Mutating a minibinder against a Nocardioidaceae sigma-70 factor

The target was a sigma-70 family RNA polymerase sigma factor from Nocardioidaceae.

Target sequence: MTTSDDRVGALFATHAARLFAYARRYGPPELAEDLVSDAFVVAVRRHGDLPDDTGEAYAWLVGTVRKIAANQRRRDASYDRYWREAVRTYWCAGTSESPELVIAERDACLSALANLSESDRDLLLLVAWDGLTPEQAGAALGISRHTLAVRLHRARQRLTLHLVPAPAAGAATASE

Starting binder: MRSFLERLSDDELRELLKRGLRERFRFLESLYPQYYGALSRAFFSSVRLLASGEIDDEEVYERIQEIVEAFLEEVERYR

Co-folded model of the target and the binder:
């Protein structure tokens, strides 16, 4: 009948569950439903702008959710709280490790993230929490792959400064 | 010449999509904890390996995509 309805329907069937999981970063299930449905409304209205490649289309949808959520975040400064709460809630899920070791690692990681700028933290979350490739994260942010790669590398370096013990001073090289 | 979806108002389309999400994905609440946990832990372990030089950026992506693919396979099973 129409190829535009078929395109959007296929994207919904393929990506809606993953996009919903992404949107849960911003709040409870009802908010995630709103964000995903709003993003697909945009996809219907602007179907001519959708990339042909399905992975690129997913990045486009993530970027759309981000724009919608950013508008809502101006009225609700607690979005970072929902993300941090979700990390604390789910870090232990699917692991059999000791609760003390798991909590210590979680807290070390959250502390390291807190030392980053909001921009660096957001970039790392697109990869670590949202499961985007660097190419997809660049597309979602509206920046080139090269710019994304440079920023991601820098953000990871800053993150690692807080996750690894400081090297021993020259004493270690002198075999203390 | 407008398609069925294009003829709907924004409110009608939003409600159709929300119904589709609710009907297909209520079971996702049971899957999300393991998915989010696995993603978070995989990334931060990869950061430590990246810092040591044991892996590169492509290897980080591959580890994350394996988790994403496993999640999507679980979603497909529950349809």
């Amino acid at each position: 009948m129409t190829t535009s309805d078929d395109r959007v329907g296929a994207l919904f069937a393929t990506h809606a569950a993953r996009l919903f999981a992404y949107a849960r970063r911003y709040g409870p299930p009802e908010l995630a439903e709103d964000l995903v449905s709003d993003a697909f409304v945009v996809a219907v209205r602007r179907h001519g702008d959708l990339p042909d490649d399905t992975g690129e289309a997913y990045a486009w949808l993530v970027g759309t959710v981000r724009k919608i959520a950013a508008n809502q975040r101006r009225r609700d400064a607690s979005y970072d709280r929902y993300w941090r709460e979700a990390v604390r809630t789910y870090w232990c899920a699917g692991t059999s490790e000791s609760p003390e070791l798991v909590i210590a690692e979680r807290d070390a990681c959250l502390s390291a993230l807190a030392n980053l700028s909001e921009s660096d933290r957001d970039l790392l979350l697109l990869v670590a929490w949202d499961g985007l490739t660097p190419e997809q994260a660049g597309a979602a942010l509206g920046i080139s792959r090269h710019t994304l790669a440079v920023r991601l590398h820098r953000a990871r370096q800053r993150l690692t400064l807080h996750l690894v013990p400081a090297p021993a001073a020259g004493a270690a090289t002198a075999s203390e | 010449m407008r398609s069925f979806l294009e003829r709907l108002s924004d409110d009608e389309l939003r409600e159709l999509l929300k119904r589709g999400l609710r009907e297909r994905f209520r079971f996702l609440e049971s899957l999300y904890p393991q998915y989010y946990g696995a993603l978070s832990r995989a990334f931060f372990s990869s950061v430590r390996l990246l810092a040591s030089g044991e892996i590169d950026d492509e290897e980080v992506y591959e580890r994350i995509q394996e988790i994403v693919e496993a999640f999507l396979e679980e979603v497909e099973r529950y349809r």

All structures here were modeled, so every binding effect is a prediction, not a measurement.

The first mutant combined F4L, R14S, L50I and V75I on the starting binder, the initial template. F4 had hydrogen-bonded through its backbone to the target's D5, R14 had paired with D38, L50 had touched R156, and V75 had touched A17. Predicted binding was much weaker. I50 added target contacts at L124 and L159, but S14 lost the salt bridge and I75 lost A17, which may have outweighed the gain.

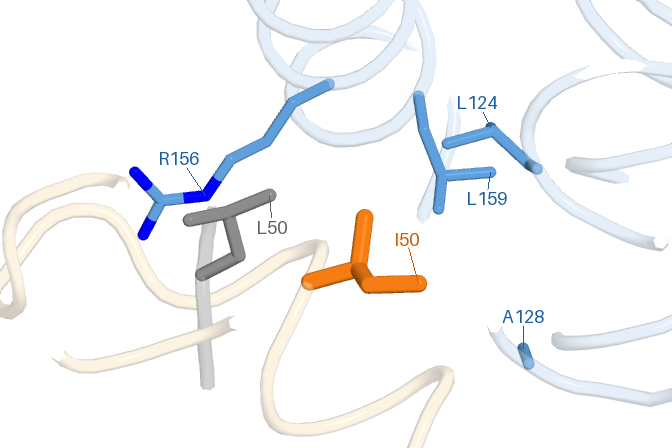
L50I near target L124, R156 and L159, with the poses overlaid, the old side chain gray, the new one orange and target residues blue. The close-ups each come from a single predicted structure, whose polar contacts are dashed; a bond that most other predictions lack is treated as absent in the text.

Next came R14A, R26Y, L28H and R48K. R14 had paired with the target's D38, R26 had no steady partner, L28 had rested on A17 and F20, and R48 had reached E105 and L163. The mutant was predicted to bind more weakly. Only the salt bridge to target E105 survived, so the cost plausibly came from losing both a charge pair and nonpolar packing.

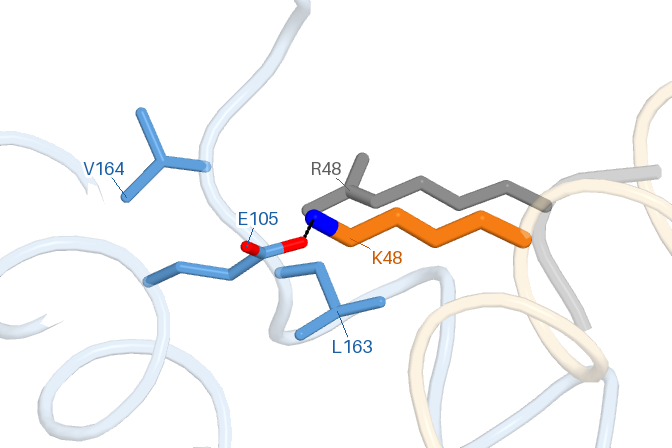
R48K beside target E105, L163 and V164.

L39A, V47I and D57E changed residues that had, respectively, grazed the target's A128 and W129, touched L159, and paired with R156. The set was predicted to be harmful. Yet E57 kept its salt bridge and gained packing, A39 met target W129, and I47 still touched L159. The contacts did not explain the result.

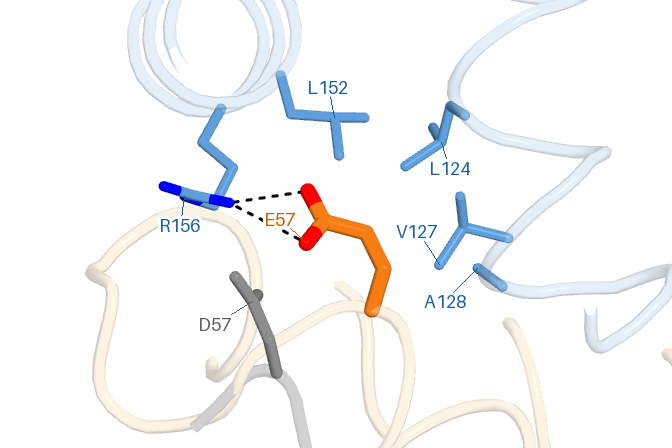
D57E among target V127, L152 and R156, with the old binder overlaid on the new pose.

Another mutant carried F4Y, Y32W, S40F and R41V. F4 had bonded to the target's D5, Y32 had lain across F20, A21 and R24, and S40 and R41 had both touched W91. Predicted binding was weaker. F40 found extra packing, but W32 lost the hydrogen bond to the target backbone at A21, and V41 lost those at W91 and A93. Neither replacement could reproduce the old polar tip, a likely cost.

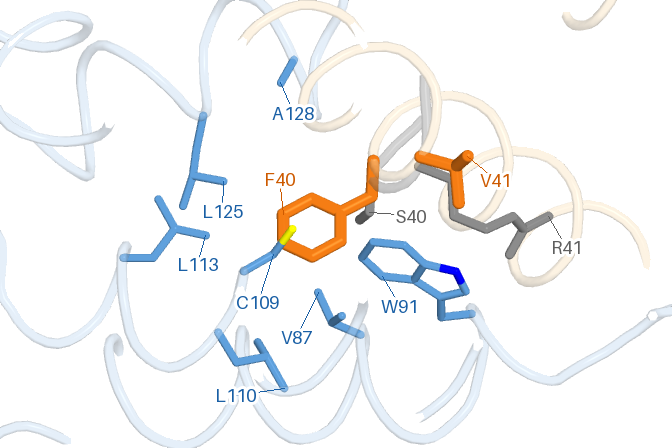
S40F and R41V near target V87, W91 and L125.

L5F and E29L altered a leucine lying against the target's D5 and V44 and a glutamate paired with R24. Together they were predicted to be harmful. F5 kept its contacts and added a backbone bond to target R45, while L29 found no steady partner. Giving up a salt bridge without replacement packing may have been the problem.

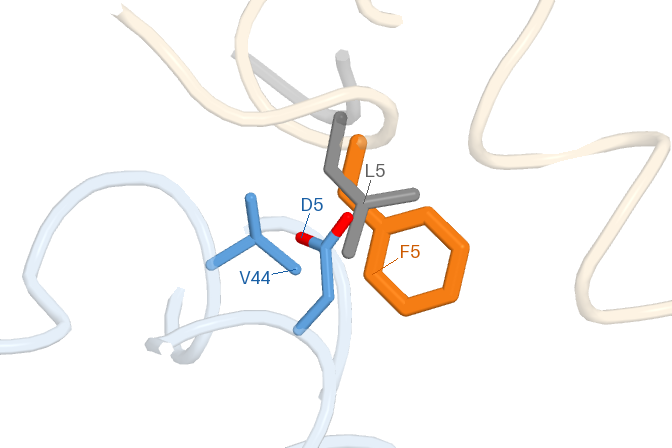
L5F against target D5 and V44.

L5I was then paired with F44W. L5 had also made a backbone bond to the target's D5, and F44 had sat among W91, C109, L113 and L159. This mutant was predicted to bind more weakly. I5 lost the bond, and W44 left both target leucines for A108, A112, L163 and a hydrogen bond to E105. The larger ring perhaps fitted the hydrophobic pocket less well.

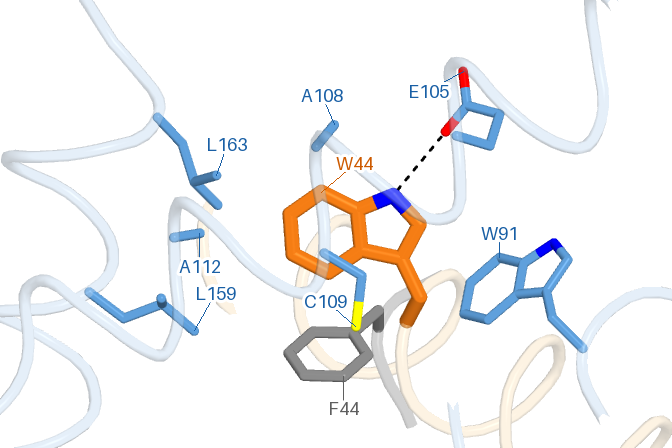
F44W near target W91, E105, C109 and L163.

Q34A and D57E followed. Q34 had only brushed the target's A93 and G94, while D57 had paired with R156. Predicted binding was stronger, and this mutant became the template. E57 kept the salt bridge and also packed against target V127 and L152, probably thanks to its extra methylene. Alanine may also have favored the helix. Since D57E had already appeared in a losing set, its companions evidently mattered.

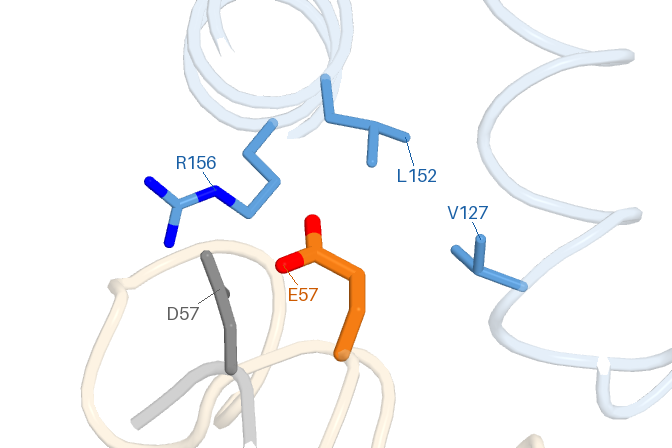
D57E with target V127, L152 and R156.

L17F, L39Q and R48H went onto that template. L17 had nestled among the target's F12, S37, F40 and V41, L39 had touched W129, and R48 had engaged E105 and the stretch around L163. The combination was predicted to be helpful and was carried forward. F17 extended to target V8 and V44, and Q39 added a hydrogen bond to W129. Those gains plausibly compensated for H48 retaining only L163.

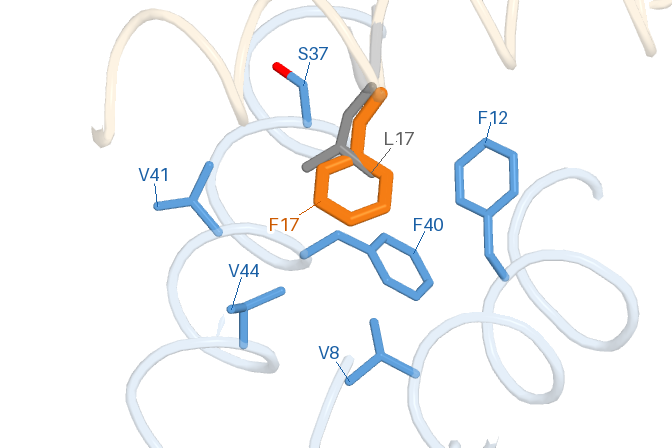
L17F among target V8, F12, F40 and V44.

The next mutant had F17Y, L50Y and F71A. F17 had filled the hydrophobic patch around the target's F12 and F40, L50 had touched R156, and F71 had touched A17. It was predicted to bind much more weakly. Y17 lost target V8 and V41, A71 lost A17, and Y50 added L124. A hydroxyl may have suited the greasy patch poorly, and removing the F71 ring could have loosened the binder itself.

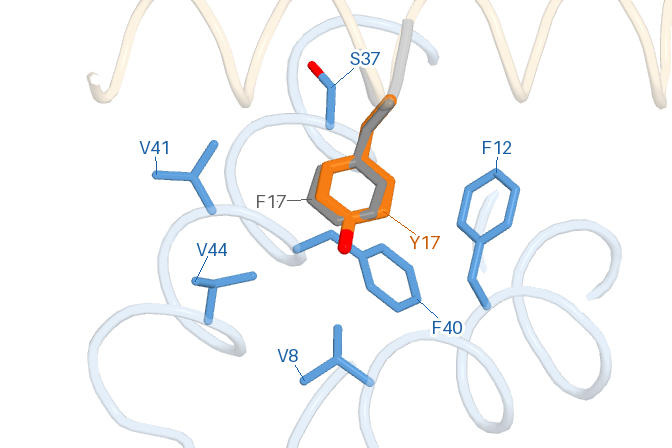
F17Y near target V8, F12, F40 and V41.

S9G and R41Y replaced a serine that scarcely met the target's R45 and an arginine bonded to the backbone of W91 and A93. Predicted binding was weaker. G9 changed little at the interface, whereas Y41 lost both bonds and merely grazed target T95. As with valine earlier, the likely deficit was arginine's long reach and multiple hydrogen-bond donors.

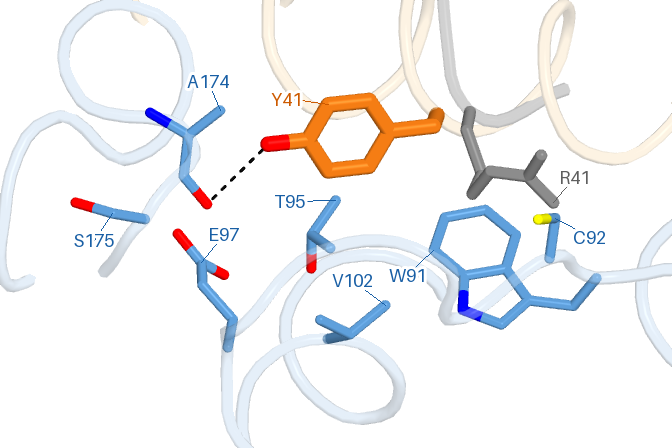
R41Y near target W91, C92 and T95.

E29I, Y36Q, Y61R and Q65M were tested together. E29 had paired with the target's R24 and touched P29, Y36 had contacted W83, A86, V87, Y90 and W129, Y61 had covered G131 through T133, and Q65 had bonded to the G131 backbone. The mutant was predicted to bind more tightly and became the template. On the target, I29 kept P29, Q36 kept Y90 and W129, R61 covered the same loop, and M65 packed on R18 and G131. Binder L72 also picked up target A17 and R18. That new packing may have helped, but with several polar interactions gone, the contacts explained the gain only partly.

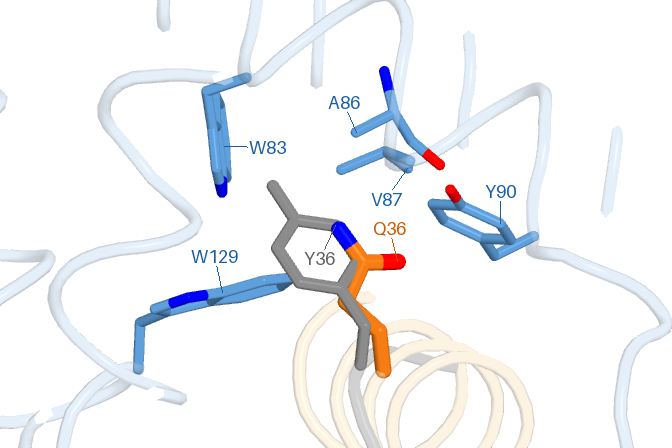
Y36Q near target W83, Y90 and W129.

Y32M, A51V and E57D changed residues that had touched the target's A21 and R24, L159 and T160, and V127, L152 and R156, respectively. Predicted binding was far weaker. The mutant could not be placed reliably on the target, so its contacts were unknown. Losing the tyrosine ring, crowding the alanine site or shortening the acid could each have contributed.

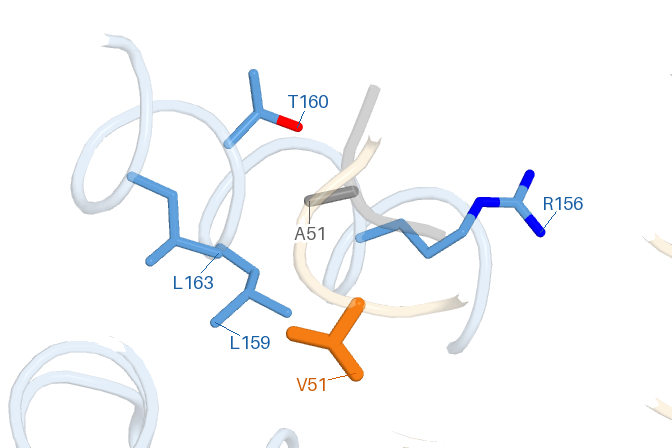
A51V near target L159 and T160, with the mutant overlaid on the template's pose.

Then came F25W, Y32K, S40G and F44V. F25 had touched the target's A17, Y32 had lain on A21 and R24, S40 had met W91 and W129, and F44 had reached deep among W83, V87, W91, C109, L110 and L113. These were predicted to be very harmful. W25 shifted to target F20, K32 put a positive charge beside R24, G40 hardly met the tryptophans, and V44 lost much of the pocket. Repulsion and underfilling were both plausible causes.

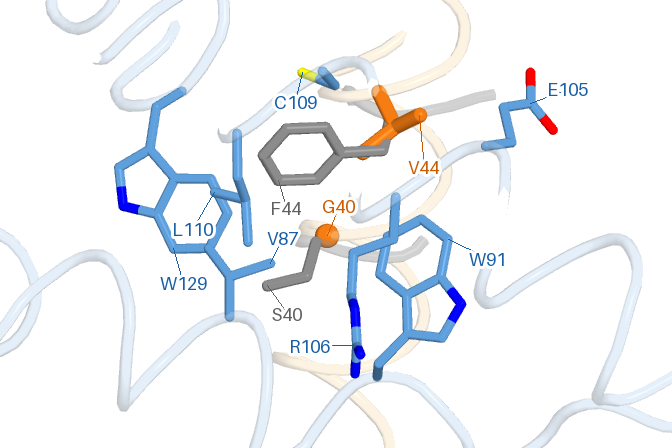
F44V and S40G near target V87, W91, C109 and W129.

Another set comprised L5T, R24K, L28F and M65L. L5 had packed on the target's D5, V8 and V44, binder R24 had grazed A13, L28 had touched A17 and F20, and M65 had touched R18 and G131. The mutant was predicted to bind far more weakly. T5 added a hydrogen bond to target D5 but lost V8, while F28 lost A17 and L65 lost R18. The scattered packing losses probably added up.

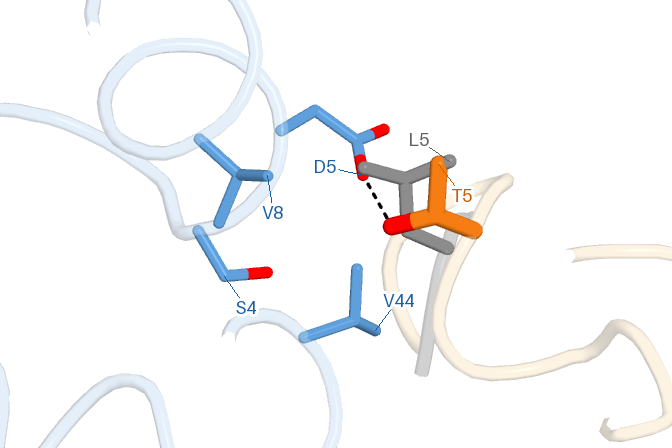
L5T beside target D5, V8 and V44.

S40Q, H48R and R61W replaced residues that had contacted the target's W91 and W129, skimmed E105 and L163, and covered G131 through T133, respectively. Predicted binding was much weaker, although R48 recovered the salt bridge to target E105. Q40 left W91, W61 moved toward A128 through D130, and binder L28 and I29 lost their contacts. The bulkier side chains may have shifted how the binder sat.

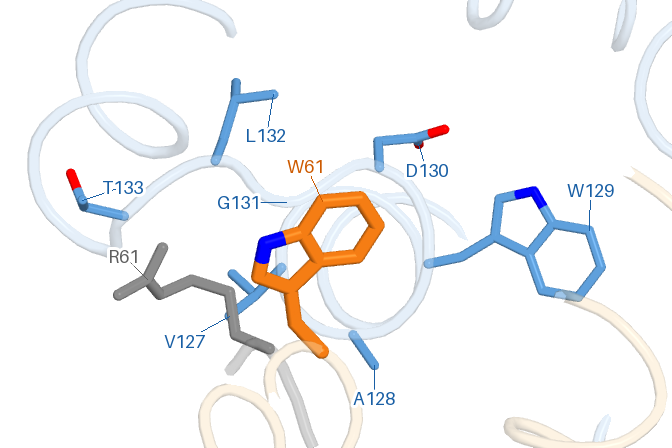
R61W along target A128 through T133.

The best design was therefore the last template, carrying L17F, E29I, Q34A, Y36Q, L39Q, R48H, D57E, Y61R and Q65M. It was predicted to bind much more tightly than the starting binder, with a confidently modeled interface.

Final binder: MRSFLERLSDDELRELFKRGLRERFRFLISLYPAYQGAQSRAFFSSVHLLASGEIDEEEVRERIMEIVEAFLEEVERYR

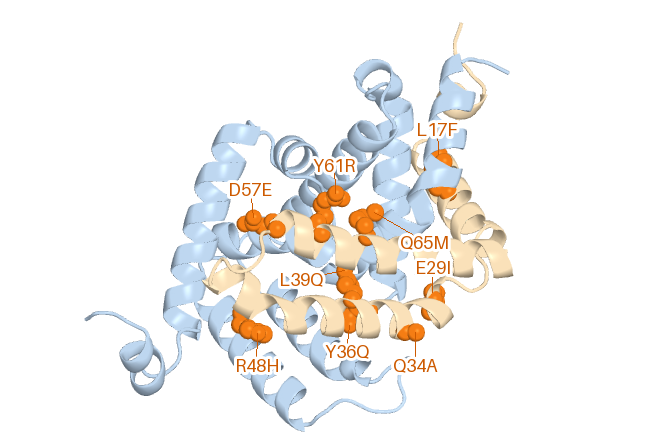
The final complex, with the target pale blue, the binder pale orange and the mutated side chains as orange spheres.

No mutation was tested alone, so the lessons are inferences. The predictions favored two phenylalanine anchors on the binder: F17 in the target's V8/F12/F40 patch and F44 in its W91/C109/L113 pocket. Around them, they favored leucines at binder positions 5, 28 and 50, tyrosine at 32, a small serine at 40, glutamine at 39 against target W129, and methionine at 65 near target R18. The preferred charged partners were binder R14 for target D38, R41 for the backbone at target W91 and A93, and E57 for target R156. The salt bridges to target R24 and E105 appeared dispensable. The predictions argued against resizing the position 44 ring, adding a hydroxyl at 17, adding bulk at 40, or placing a positive charge at 32 beside the target's R24.